# Antibody substitutions against glycine cleavage system H protein

Target, a bacterial glycine cleavage system H protein: MKYTESHEWIDLEGSIGTVGVTDYAQKELGDIVYVELPEVGKEVNAGDEIAVLESTKAAADIYAPVSGTIIEVNEVLNDQPEEINISPMDDGWLFKIELKDKDELDQLMSQSEYLETVQ

Starting antibody Fv: VH: QVQLLESGGKLVKPGGSLRLSCAASGFTETRYWDIWIRQAPGKGLEWISYILHNGNVKIYADSLMGRFTISRDNAKNSLYLQMNSLRTEDTAVYYCARADRVKLNGIFSLYVIAHWGQGTLVTVSS VL: DIVMTQSPLSLPVTPGEPASISCRSSQSLVAGNGKNFLEWYLQKPGQSPQLLIYLASTRLSGVPDRFSGSGSGTDFTLKISRVEAEDAGVYYCMQRLQPPRTFGGGTKVEIK

Folding the sequences together gives this model.
């Protein structure tokens, strides 16, 4: 599992990455009430803004950790955005991306590197 | 310059209904919460309801018991409060307000209520 | 609901002198990120409220530096270092840690 400085995680299986936000990120936002998810089929570059998490207190812009094509979104979040608070690293995943260039993962942080940035 | 302008406040009898409007102009921000807050004569402030900029999330104070409905019309850049089953304790100045993002850190922004309308008076009396 | 209690209810102040307003919450306003979700508002006579301070101590852009917020947890203070005539009005604290957002009862600052 790899991590970004902008608090996304990506878990690769084959050429498909599952992307979500870290436990740190959901704590900063508080209770999430709305998620703006990307459209399936959208092509993105690493660092593009592709989603937004909204609470009544705060908001976070979500950036693509890698370049590729959005192939799936977590549609449960349309009705149950609080899954991001409850299970940010599992059921609260945001979208799946088919990677254009797997070498981009080498630019991302390990879990231990990430945990040092948020301490 | 940014402006929020309420209208529709008037005298109504108990049990009646009334719709308040709030027109927004001059704003450039695309992500915000719109809010209704009221102030009874000689009393403090009481929040009522807020709505996300796209209309998809609406949150109400429990004390209203489903009598009030917030809505917005993005084409008209307008906010509404439909008030039903009005009671004398609903007599107040009603303010619309907008919470905009301010930068908190990195990717995070905080919503703060930086903009208020002038208020519109609703009087509920027989 | 989180109950917000302000003191004093009324505060007569001579121009140029300091003023201090207290706000207490019925429970801690510290969020999971360590921040205090407490705001201060001023309502000048005949006007709508205006935000002064958010996150307990951060001044909104354009608010004079004579206003300062402090405190943490359940006890918060707004200070005006040198009161000016334009500072007259009713000051409210508000918590927004959790719904419903609740205001204090207000402190009326009067210029003597």
């Amino acid at each position: 599992m790899k991590y970004t400085e902008s608090h996304e995680w990506i878990d690769l299986e084959g050429s498909i990455g599952t992307v979500g936000v870290t436990d740190y990120a959901q704590k900063e936002l508080g209770d999430i009430v709305y998620v703006e998810l990307p459209e399936v089929g959208k092509e993105v570059n690493a660092g593009d803004e592709i989603a937004v998490l909204e609470s009544t207190k705060a908001a976070a812009d979500i950036y693509a950790p890698v370049s590729g094509t959005i192939i799936e979104v977590n549609e449960v979040l349309n009705d149950q955005p609080e899954e991001i608070n409850i299970s940010p690293m599992d059921d609260g995943w945001l979208f799946k991306i088919e990677l254009k260039d797997k070498d981009e993962l080498d630019q991302l942080m390990s879990q231990s590197e990430y945990l040092e940035t948020v301490q | 310059q940014v402006q929020l302008l309420e209208s529709g406040g008037k005298l109504v009898k108990p049990g009646g209904s009334l719709r308040l409007s709030c027109a927004a102009s001059g704003f450039t921000e695309t992500r915000y919460w719109d809010i209704w807050i009221r102030q009874a004569p000689g009393k403090g402030l009481e929040w009522i309801s807020y709505i996300l900029h796209n209309g998809n999330v609406k949150i109400y104070a429990d004390s209203l018991m489903g009598r009030f409905t917030i809505s917005r019309d993005n084409a008209k850049n307008s906010l509404y409060l439909q008030m039903n089953s009005l009671r004398t304790e609903d007599t107040a100045v009603y303010y619309c307000a907008r919470a905009d993002r301010v930068k908190l850190n990195g990717i995070f922004s905080l919503y703060v209520i930086a903009h208020w309308g002038q208020g519109t008076l609703v009087t509920v009396s027989s | 609901d989180i109950v917000m209690t302000q003191s004093p209810l009324s505060l007569p102040v001579t121009p140029g002198e300091p003023a201090s307003i207290s706000c207490r919450s019925s429970q801690s306003l510290v969020a999971g990120n360590g921040k205090n979700f407490l705001e201060w508002y001023l309502q000048k006579p005949g006007q709508s409220p205006q935000l002064l301070i958010y996150l307990a101590s951060t001044r909104l852009s354009g608010v004079p530096d004579r206003f300062s917020g402090s405190g943490s947890g359940t006890d918060f203070t707004l200070k005006i270092s040198r009161v000016e005539a334009e500072d007259a009005g009713v000051y409210y604290c508000m918590q927004r840690l959790q719904p419903p957002r609740t205001f204090g009862g207000g402190t009326k600052v009067e210029i003597k």

Binder residues carry H: (heavy) or L: (light) and are numbered sequentially along each chain; target residues have no prefix. The site includes a helical face around Glu28, strands bearing Tyr34, Glu36, Glu54 and Asp61, and the Ser55–Lys57 loop. All structures and binding effects here are computed and would need testing by experiment. Each variant is compared with the baseline, the best design so far.

## H:Arg31 to Pro, H:Arg101 to Ser, L:Leu97 to Met

H:Arg31 forms salt bridges with Glu36 and Glu54, H:Arg101 with Glu54 and Asp61. The L:Leu97 backbone hydrogen-bonds to Lys57. Do these substitutions help, hurt or make no difference?

Prediction: They hurt greatly. The backbone bond survives, but these salt bridges vanish, probably leaving the acidic patch poorly matched.

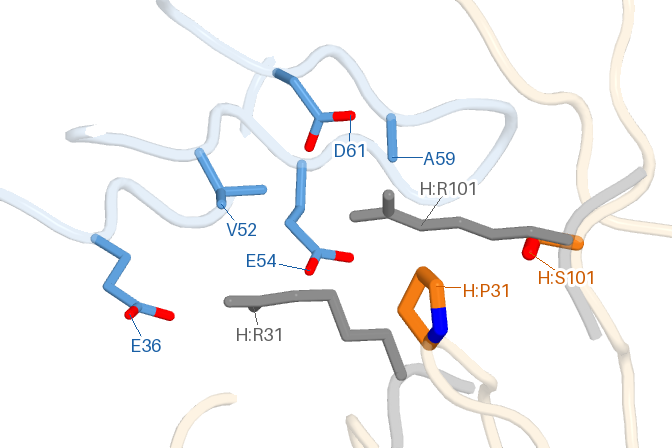
H:Arg31 to Pro and H:Arg101 to Ser (old gray, new orange) near target Glu36, Glu54 and Asp61 (blue). Each close-up shows one of several predicted models, with close polar atoms joined by dashes; only those that persist from model to model count as bonds in the text.

## H:Phe108 to Leu

H:Phe108 nestles among His7, Ala25, Glu28, Leu29 and Ala60. Is my colleague right to expect poorer binding with leucine?

Prediction: Yes, much poorer. Leucine loses His7 and Ala25, suggesting that hydrophobicity cannot replace the ring's fit.

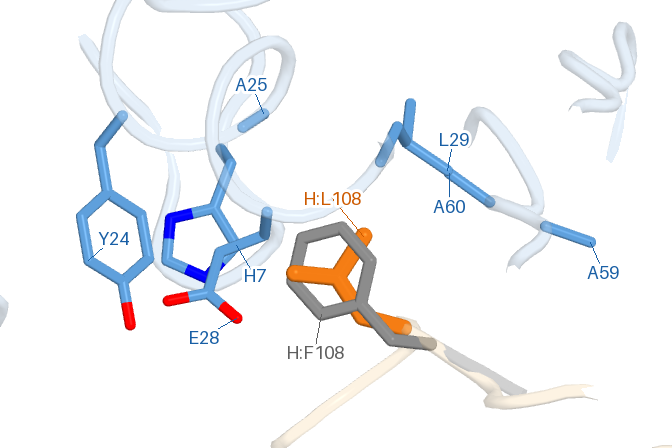
H:Phe108 to Leu near His7, Ala25 and Leu29.

## H:Leu52 to Asp, H:Arg101 to Lys, H:Phe108 to Trp

H:Leu52 touches Tyr34 and Glu54, H:Arg101 pairs with Glu54 and Asp61, and H:Phe108 meets the helix. Would you expect these substitutions to destabilise the complex?

Prediction: Yes, severely. The variant cannot be reliably placed on the target, so contacts offer no explanation.

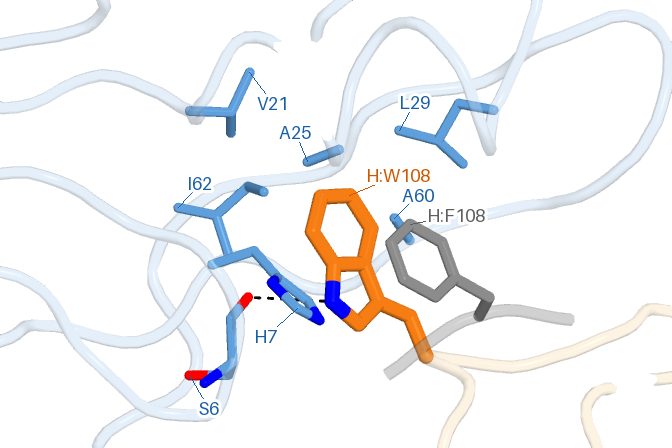
H:Phe108 to Trp near His7, Leu29 and Ala60.

## H:Tyr50 to Asn, H:His53 to Tyr, H:Leu110 to Asp

H:Tyr50 rests against Thr56, while H:His53 grazes Glu54 and H:Leu110 grazes Lys57 and Ala58. Suppose all three change: what happens to binding?

Prediction: Probably little. H:Tyr53 hydrogen-bonds to Glu36 and Glu54, but H:Asn50 loses Thr56 and H:Trp33 loses Ser55. Gains and losses may cancel.

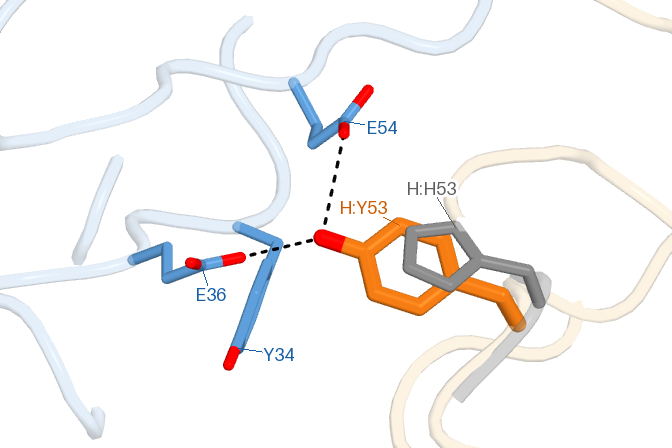
H:His53 to Tyr near Glu36 and Glu54.

## H:Gly106 to Arg

H:Gly106, in CDR-H3, makes no lasting target contact. Is arginine helpful, harmful or neutral?

Prediction: Helpful, and it joins the baseline. H:Arg106 lies against Tyr63, which H:Ile107 releases, and bonds to it through its own backbone. H:Lys103 gains a salt bridge with Asp61, so the loop seems better anchored.

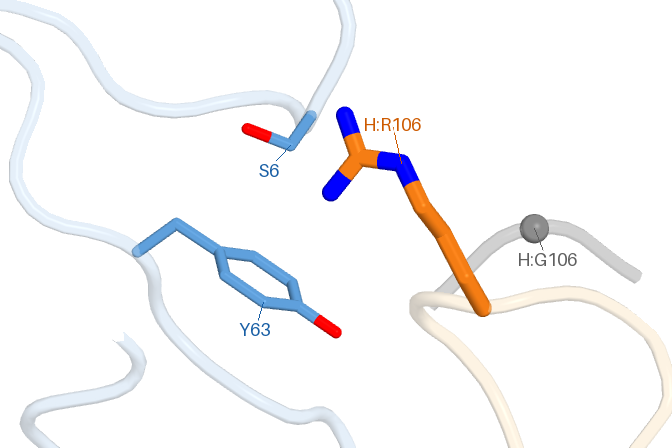
H:Gly106 to Arg near Ser6 and Tyr63.

## H:Phe108 to Ala

H:Phe108 now touches His7, Ala25, Glu28 and Ala60. My colleague expects alanine to weaken binding. Do you agree?

Prediction: Yes, greatly. Alanine scarcely reaches the target, and neighbouring backbone bonds to Asp61 and Tyr63 disappear. The ring probably helps seat the loop.

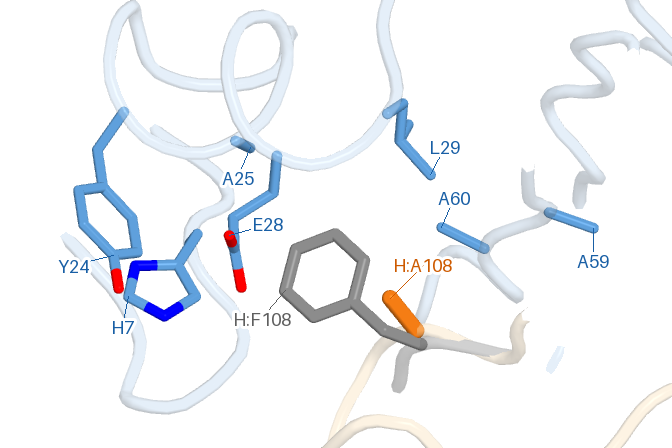
H:Phe108 to Ala near His7, Ala25 and Glu28.

## H:Asn54 to Asp, H:Phe108 to Val, L:Phe37 to Trp

H:Asn54 hydrogen-bonds to Tyr34, H:Phe108 meets the helix, and L:Phe37 touches Lys57. Would this variant form a less stable complex?

Prediction: Yes, far less stable. L:Trp37 keeps Lys57, but H:Asp54 loses the hydrogen bond and H:Val108 only skims the surface. Lost ring packing probably contributes again.

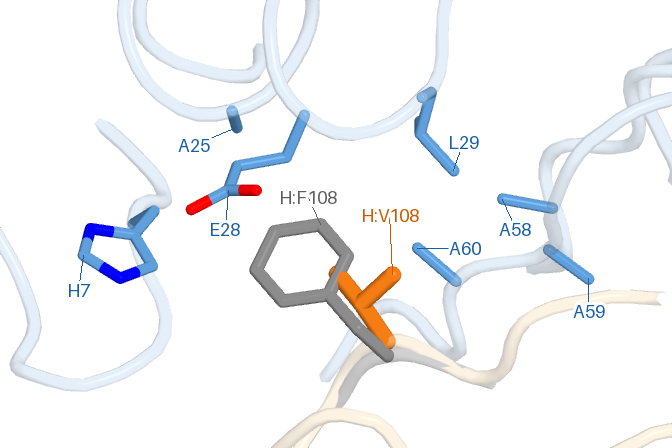
H:Phe108 to Val near Glu28, Leu29 and Ala60.

## H:Val57 to Trp, H:Arg101 to Lys, L:Asn33 to Lys

H:Val57 touches Val33 and Tyr34, H:Arg101 pairs with Asp61, and L:Asn33 hydrogen-bonds to Glu28. What would these substitutions do to binding?

Prediction: Probably weaken it. L:Lys33 reaches Tyr24 and Val118 but engages Glu28 less, and H:Trp57 loses Tyr34. H:Lys101 drops the salt bridge, suggesting charge alone is insufficient there.

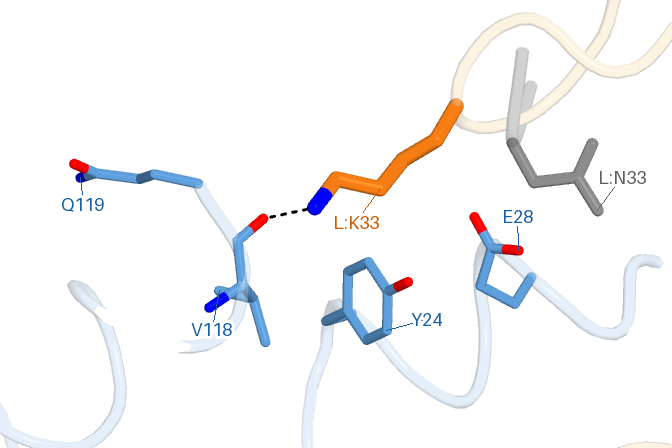
L:Asn33 to Lys near Tyr24, Glu28 and Val118, with the old binder overlaid on the new pose.

## H:Ile107 to Trp, H:Leu110 to Val, L:Phe37 to Tyr

H:Ile107 touches Ser6 and His7 and pairs backbones with Asp61. H:Leu110 grazes Lys57, against which L:Phe37 rests. Does this combination help, hurt or neither?

Prediction: It helps, and all three carry forward. H:Trp107 hydrogen-bonds to His7 and spreads over Ala25, Glu28 and Ala60, partly replacing H:Phe108. The other substitutions preserve their contacts. The broad indole is a plausible contributor, though untested alone.

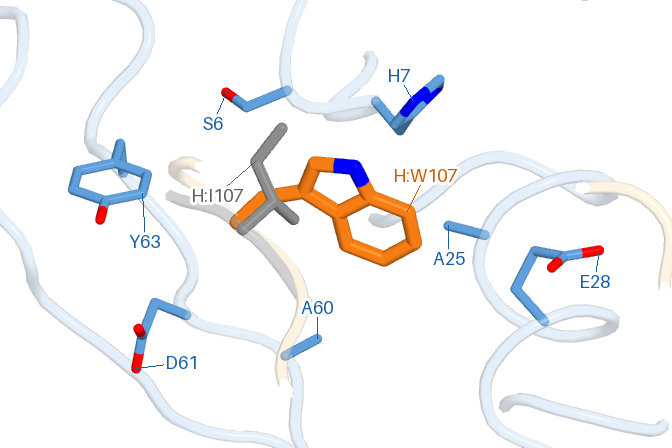
H:Ile107 to Trp near His7, Ala25 and Ala60.

## H:Arg31 to Pro, H:Asn56 to Thr, H:Tyr111 to Ile

H:Arg31 pairs with Glu36 and Glu54, H:Asn56 touches Tyr34, and H:Tyr111 hydrogen-bonds to Glu54 while covering Lys57–Ala59. Does this variant bind more poorly, as my colleague suspects?

Prediction: Yes. H:Ile111 retains a backbone bond to Lys57, but H:Thr56 only brushes Tyr34. Lost polar contacts with Glu36 and Glu54 are a likely cost.

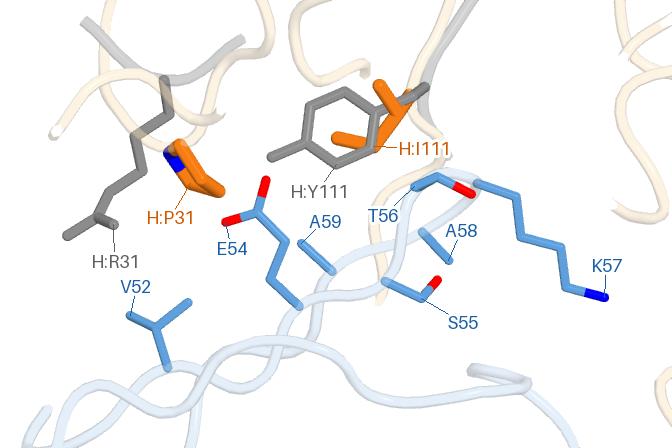
H:Tyr111 to Ile and H:Arg31 to Pro near Glu54, Lys57 and Ala59.

## H:Tyr50 to Phe, H:Phe108 to Asp, L:Arg96 to Lys

H:Tyr50 touches Thr56; H:Phe108 touches Glu28, Leu29 and Ala58; L:Arg96 bonds to the Thr56–Lys57 backbone. Would you expect destabilisation?

Prediction: Yes, a great deal. H:Phe50 keeps its contact, but L:Lys96 loses the backbone bonds. H:Asp108 puts negative charge beside Glu28, probably adding repulsion to lost packing.

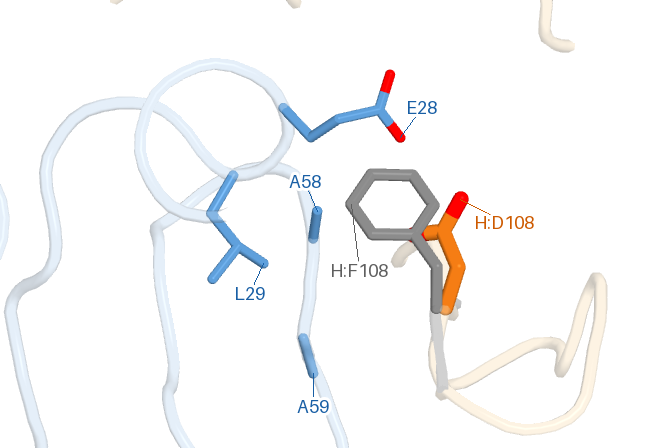
H:Phe108 to Asp near Glu28 and Leu29.

## L:Gly32 to Ile

The L:Gly32 backbone, in CDR-L1, hydrogen-bonds to Glu28. Suppose isoleucine replaces it: how does binding respond?

Prediction: Little changes, and the baseline stays. New packing against Tyr24 and Lys27 seems offset by lost backbone bonds to Glu28.

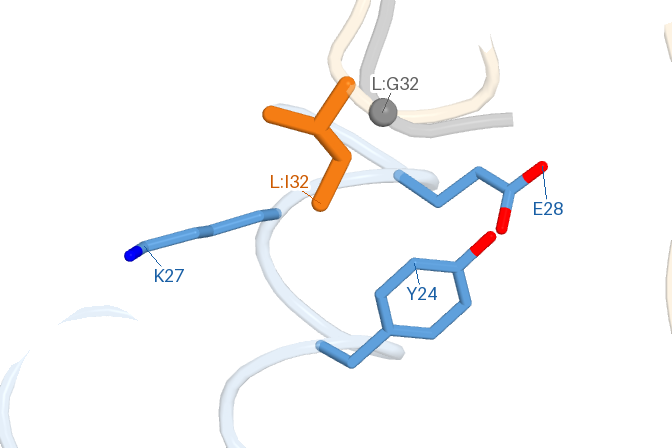
L:Gly32 to Ile near Tyr24, Lys27 and Glu28.

## H:Phe108 to Arg, L:Arg96 to Lys, L:Pro99 to Ala

H:Phe108 touches Glu28, Leu29 and Ala58, L:Arg96 bonds to the target loop, and L:Pro99 grazes Asp31. Rate these substitutions: helpful, harmful or neutral?

Prediction: Harmful. H:Arg108 gains a salt bridge with Glu28, apparently too little to repay lost nonpolar packing and hydrogen bonds.

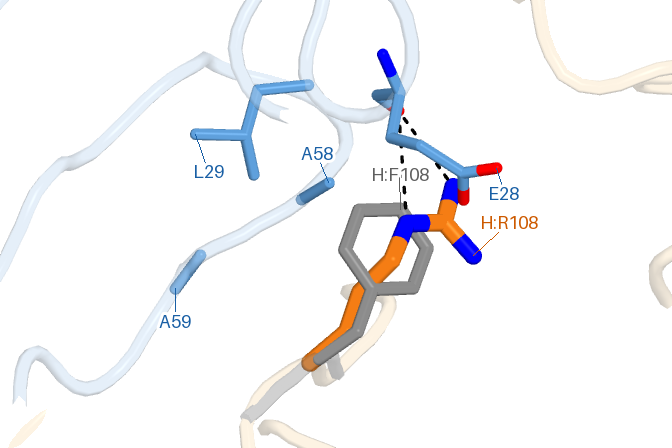
H:Phe108 to Arg near Glu28, Leu29 and Ala58.

## H:Arg31 to Tyr, L:Asn33 to Ser, L:Arg96 to Asn

H:Arg31 pairs with Glu36 and Glu54, L:Asn33 bonds to Glu28, and L:Arg96 to the target loop. My colleague expects poorer binding. What is your view?

Prediction: It binds more strongly, and all three enter the baseline. H:Tyr31 hydrogen-bonds to Glu36 and covers Val52, L:Ser33 holds Glu28 and touches Tyr24, and L:Asn96 only brushes Lys57. New links from H:His53 to Glu54 and L:Lys35 to Glu28 may help outweigh the arginines' lost contacts.

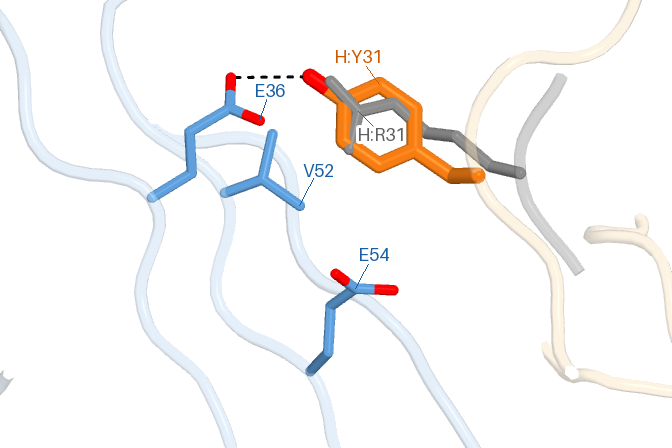
H:Arg31 to Tyr near Glu36, Val52 and Glu54.

## H:Tyr31 to Arg, H:Leu52 to Tyr, L:Arg101 to Ser

H:Tyr31 contacts Glu36 and Val52, H:Leu52 touches Tyr34, and L:Arg101 hydrogen-bonds to Thr56. Would these substitutions destabilise the complex?

Prediction: No, stability stays similar, and the baseline stands. H:Arg31 pairs with Glu36 and Glu49, and H:Tyr52 bonds to Glu54, perhaps balancing the lost Thr56 contact.

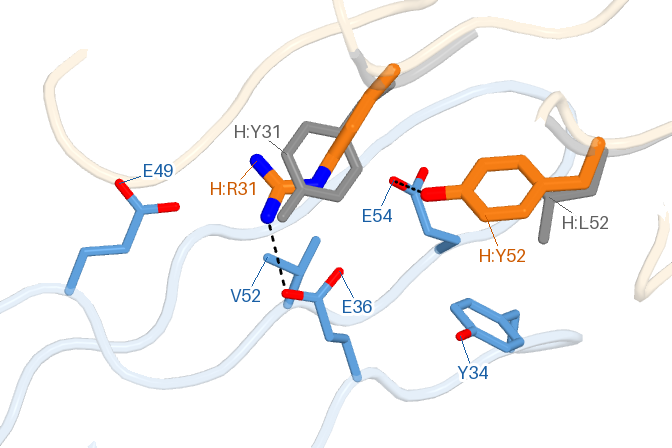
H:Tyr31 to Arg and H:Leu52 to Tyr near Glu36, Glu49 and Glu54.

## H:Trp33 to Lys, H:Arg106 to Phe, L:Tyr37 to Asp

H:Trp33 covers Val33, Ser55 and Thr56; H:Arg106 bonds to Ser6, Gly47 and Tyr63; L:Tyr37 touches Lys57. What happens if all three change?

Prediction: Binding probably weakens, although L:Asp37 forms a salt bridge with Lys57. H:Lys33 bonds to the loop without the indole's packing, and H:Phe106 keeps Tyr63 but loses the Ser6 and Gly47 bonds. Either loss could matter.

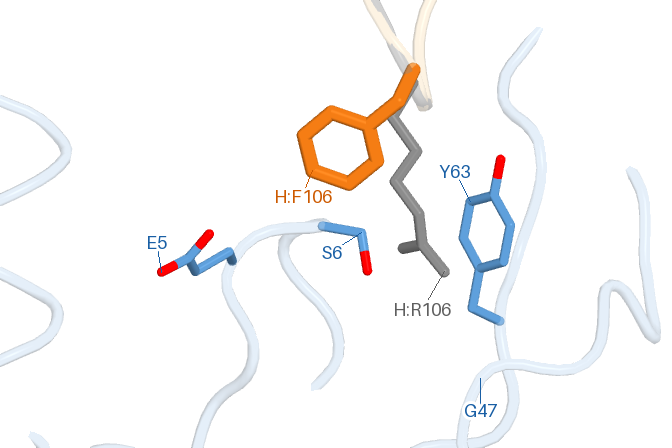
H:Arg106 to Phe near Ser6, Gly47 and Tyr63.

## H:Val110 to Trp, H:Tyr111 to Asn, L:Arg101 to Gln

H:Val110 grazes Lys57 and Ala58, H:Tyr111 contacts Glu54 and Lys57–Ala59, and L:Arg101 grips Thr56. Does this set help, hurt or neither?

Prediction: It hurts. H:Trp110 adds packing and H:Asn111 bonds to the loop backbone, but Glu54 loses hydrogen bonds and L:Gln101 keeps only part of the Thr56 contact. The losses apparently dominate.

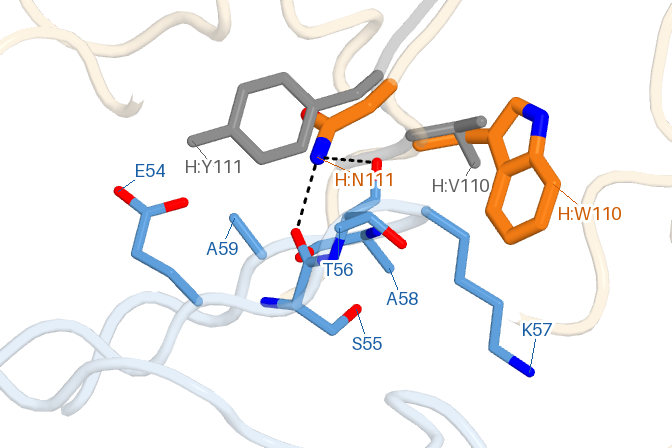
H:Tyr111 to Asn and H:Val110 to Trp near Glu54, Thr56 and Lys57.

## What does this target want from a binder?

The best design, predicted to bind far better than the start, carries H:Gly106 to Arg, H:Ile107 to Trp, H:Leu110 to Val, L:Phe37 to Tyr, H:Arg31 to Tyr, L:Asn33 to Ser and L:Arg96 to Asn.

Its sequence: VH: QVQLLESGGKLVKPGGSLRLSCAASGFTETYYWDIWIRQAPGKGLEWISYILHNGNVKIYADSLMGRFTISRDNAKNSLYLQMNSLRTEDTAVYYCARADRVKLNRWFSVYVIAHWGQGTLVTVSS VL: DIVMTQSPLSLPVTPGEPASISCRSSQSLVAGSGKNYLEWYLQKPGQSPQLLIYLASTRLSGVPDRFSGSGSGTDFTLKISRVEAEDAGVYYCMQNLQPPRTFGGGTKVEIK

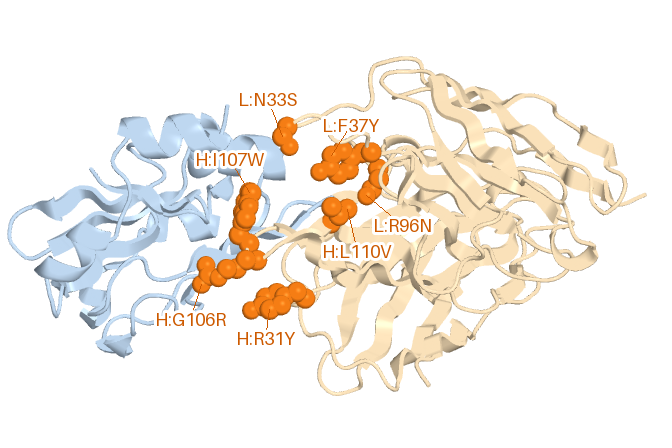
The final complex, with the target pale blue, the binder pale orange and substituted side chains as orange spheres.

The predictions favour a CDR-H3 whose backbone bonds along Lys57–Tyr63, with arginine at H:106 and the rings of H:Trp107 and H:Phe108 against the helix. They also favour polar partners for the acids: H:Tyr31 for Glu36, H:His53 and H:Tyr111 for Glu54, H:Arg101 and H:Lys103 for Asp61, and L:Ser33 and L:Lys35 for Glu28. Aromatic H:Trp33 and L:Tyr37 flank the target loop. Most of these preferences are inferred from contacts and combined substitutions.

The clearest thing to avoid is shrinking H:Phe108. The predictions also disfavour combinations that put tryptophan or a charge there, place proline at H:31, or replace H:Trp33, H:Arg101 or H:Tyr111.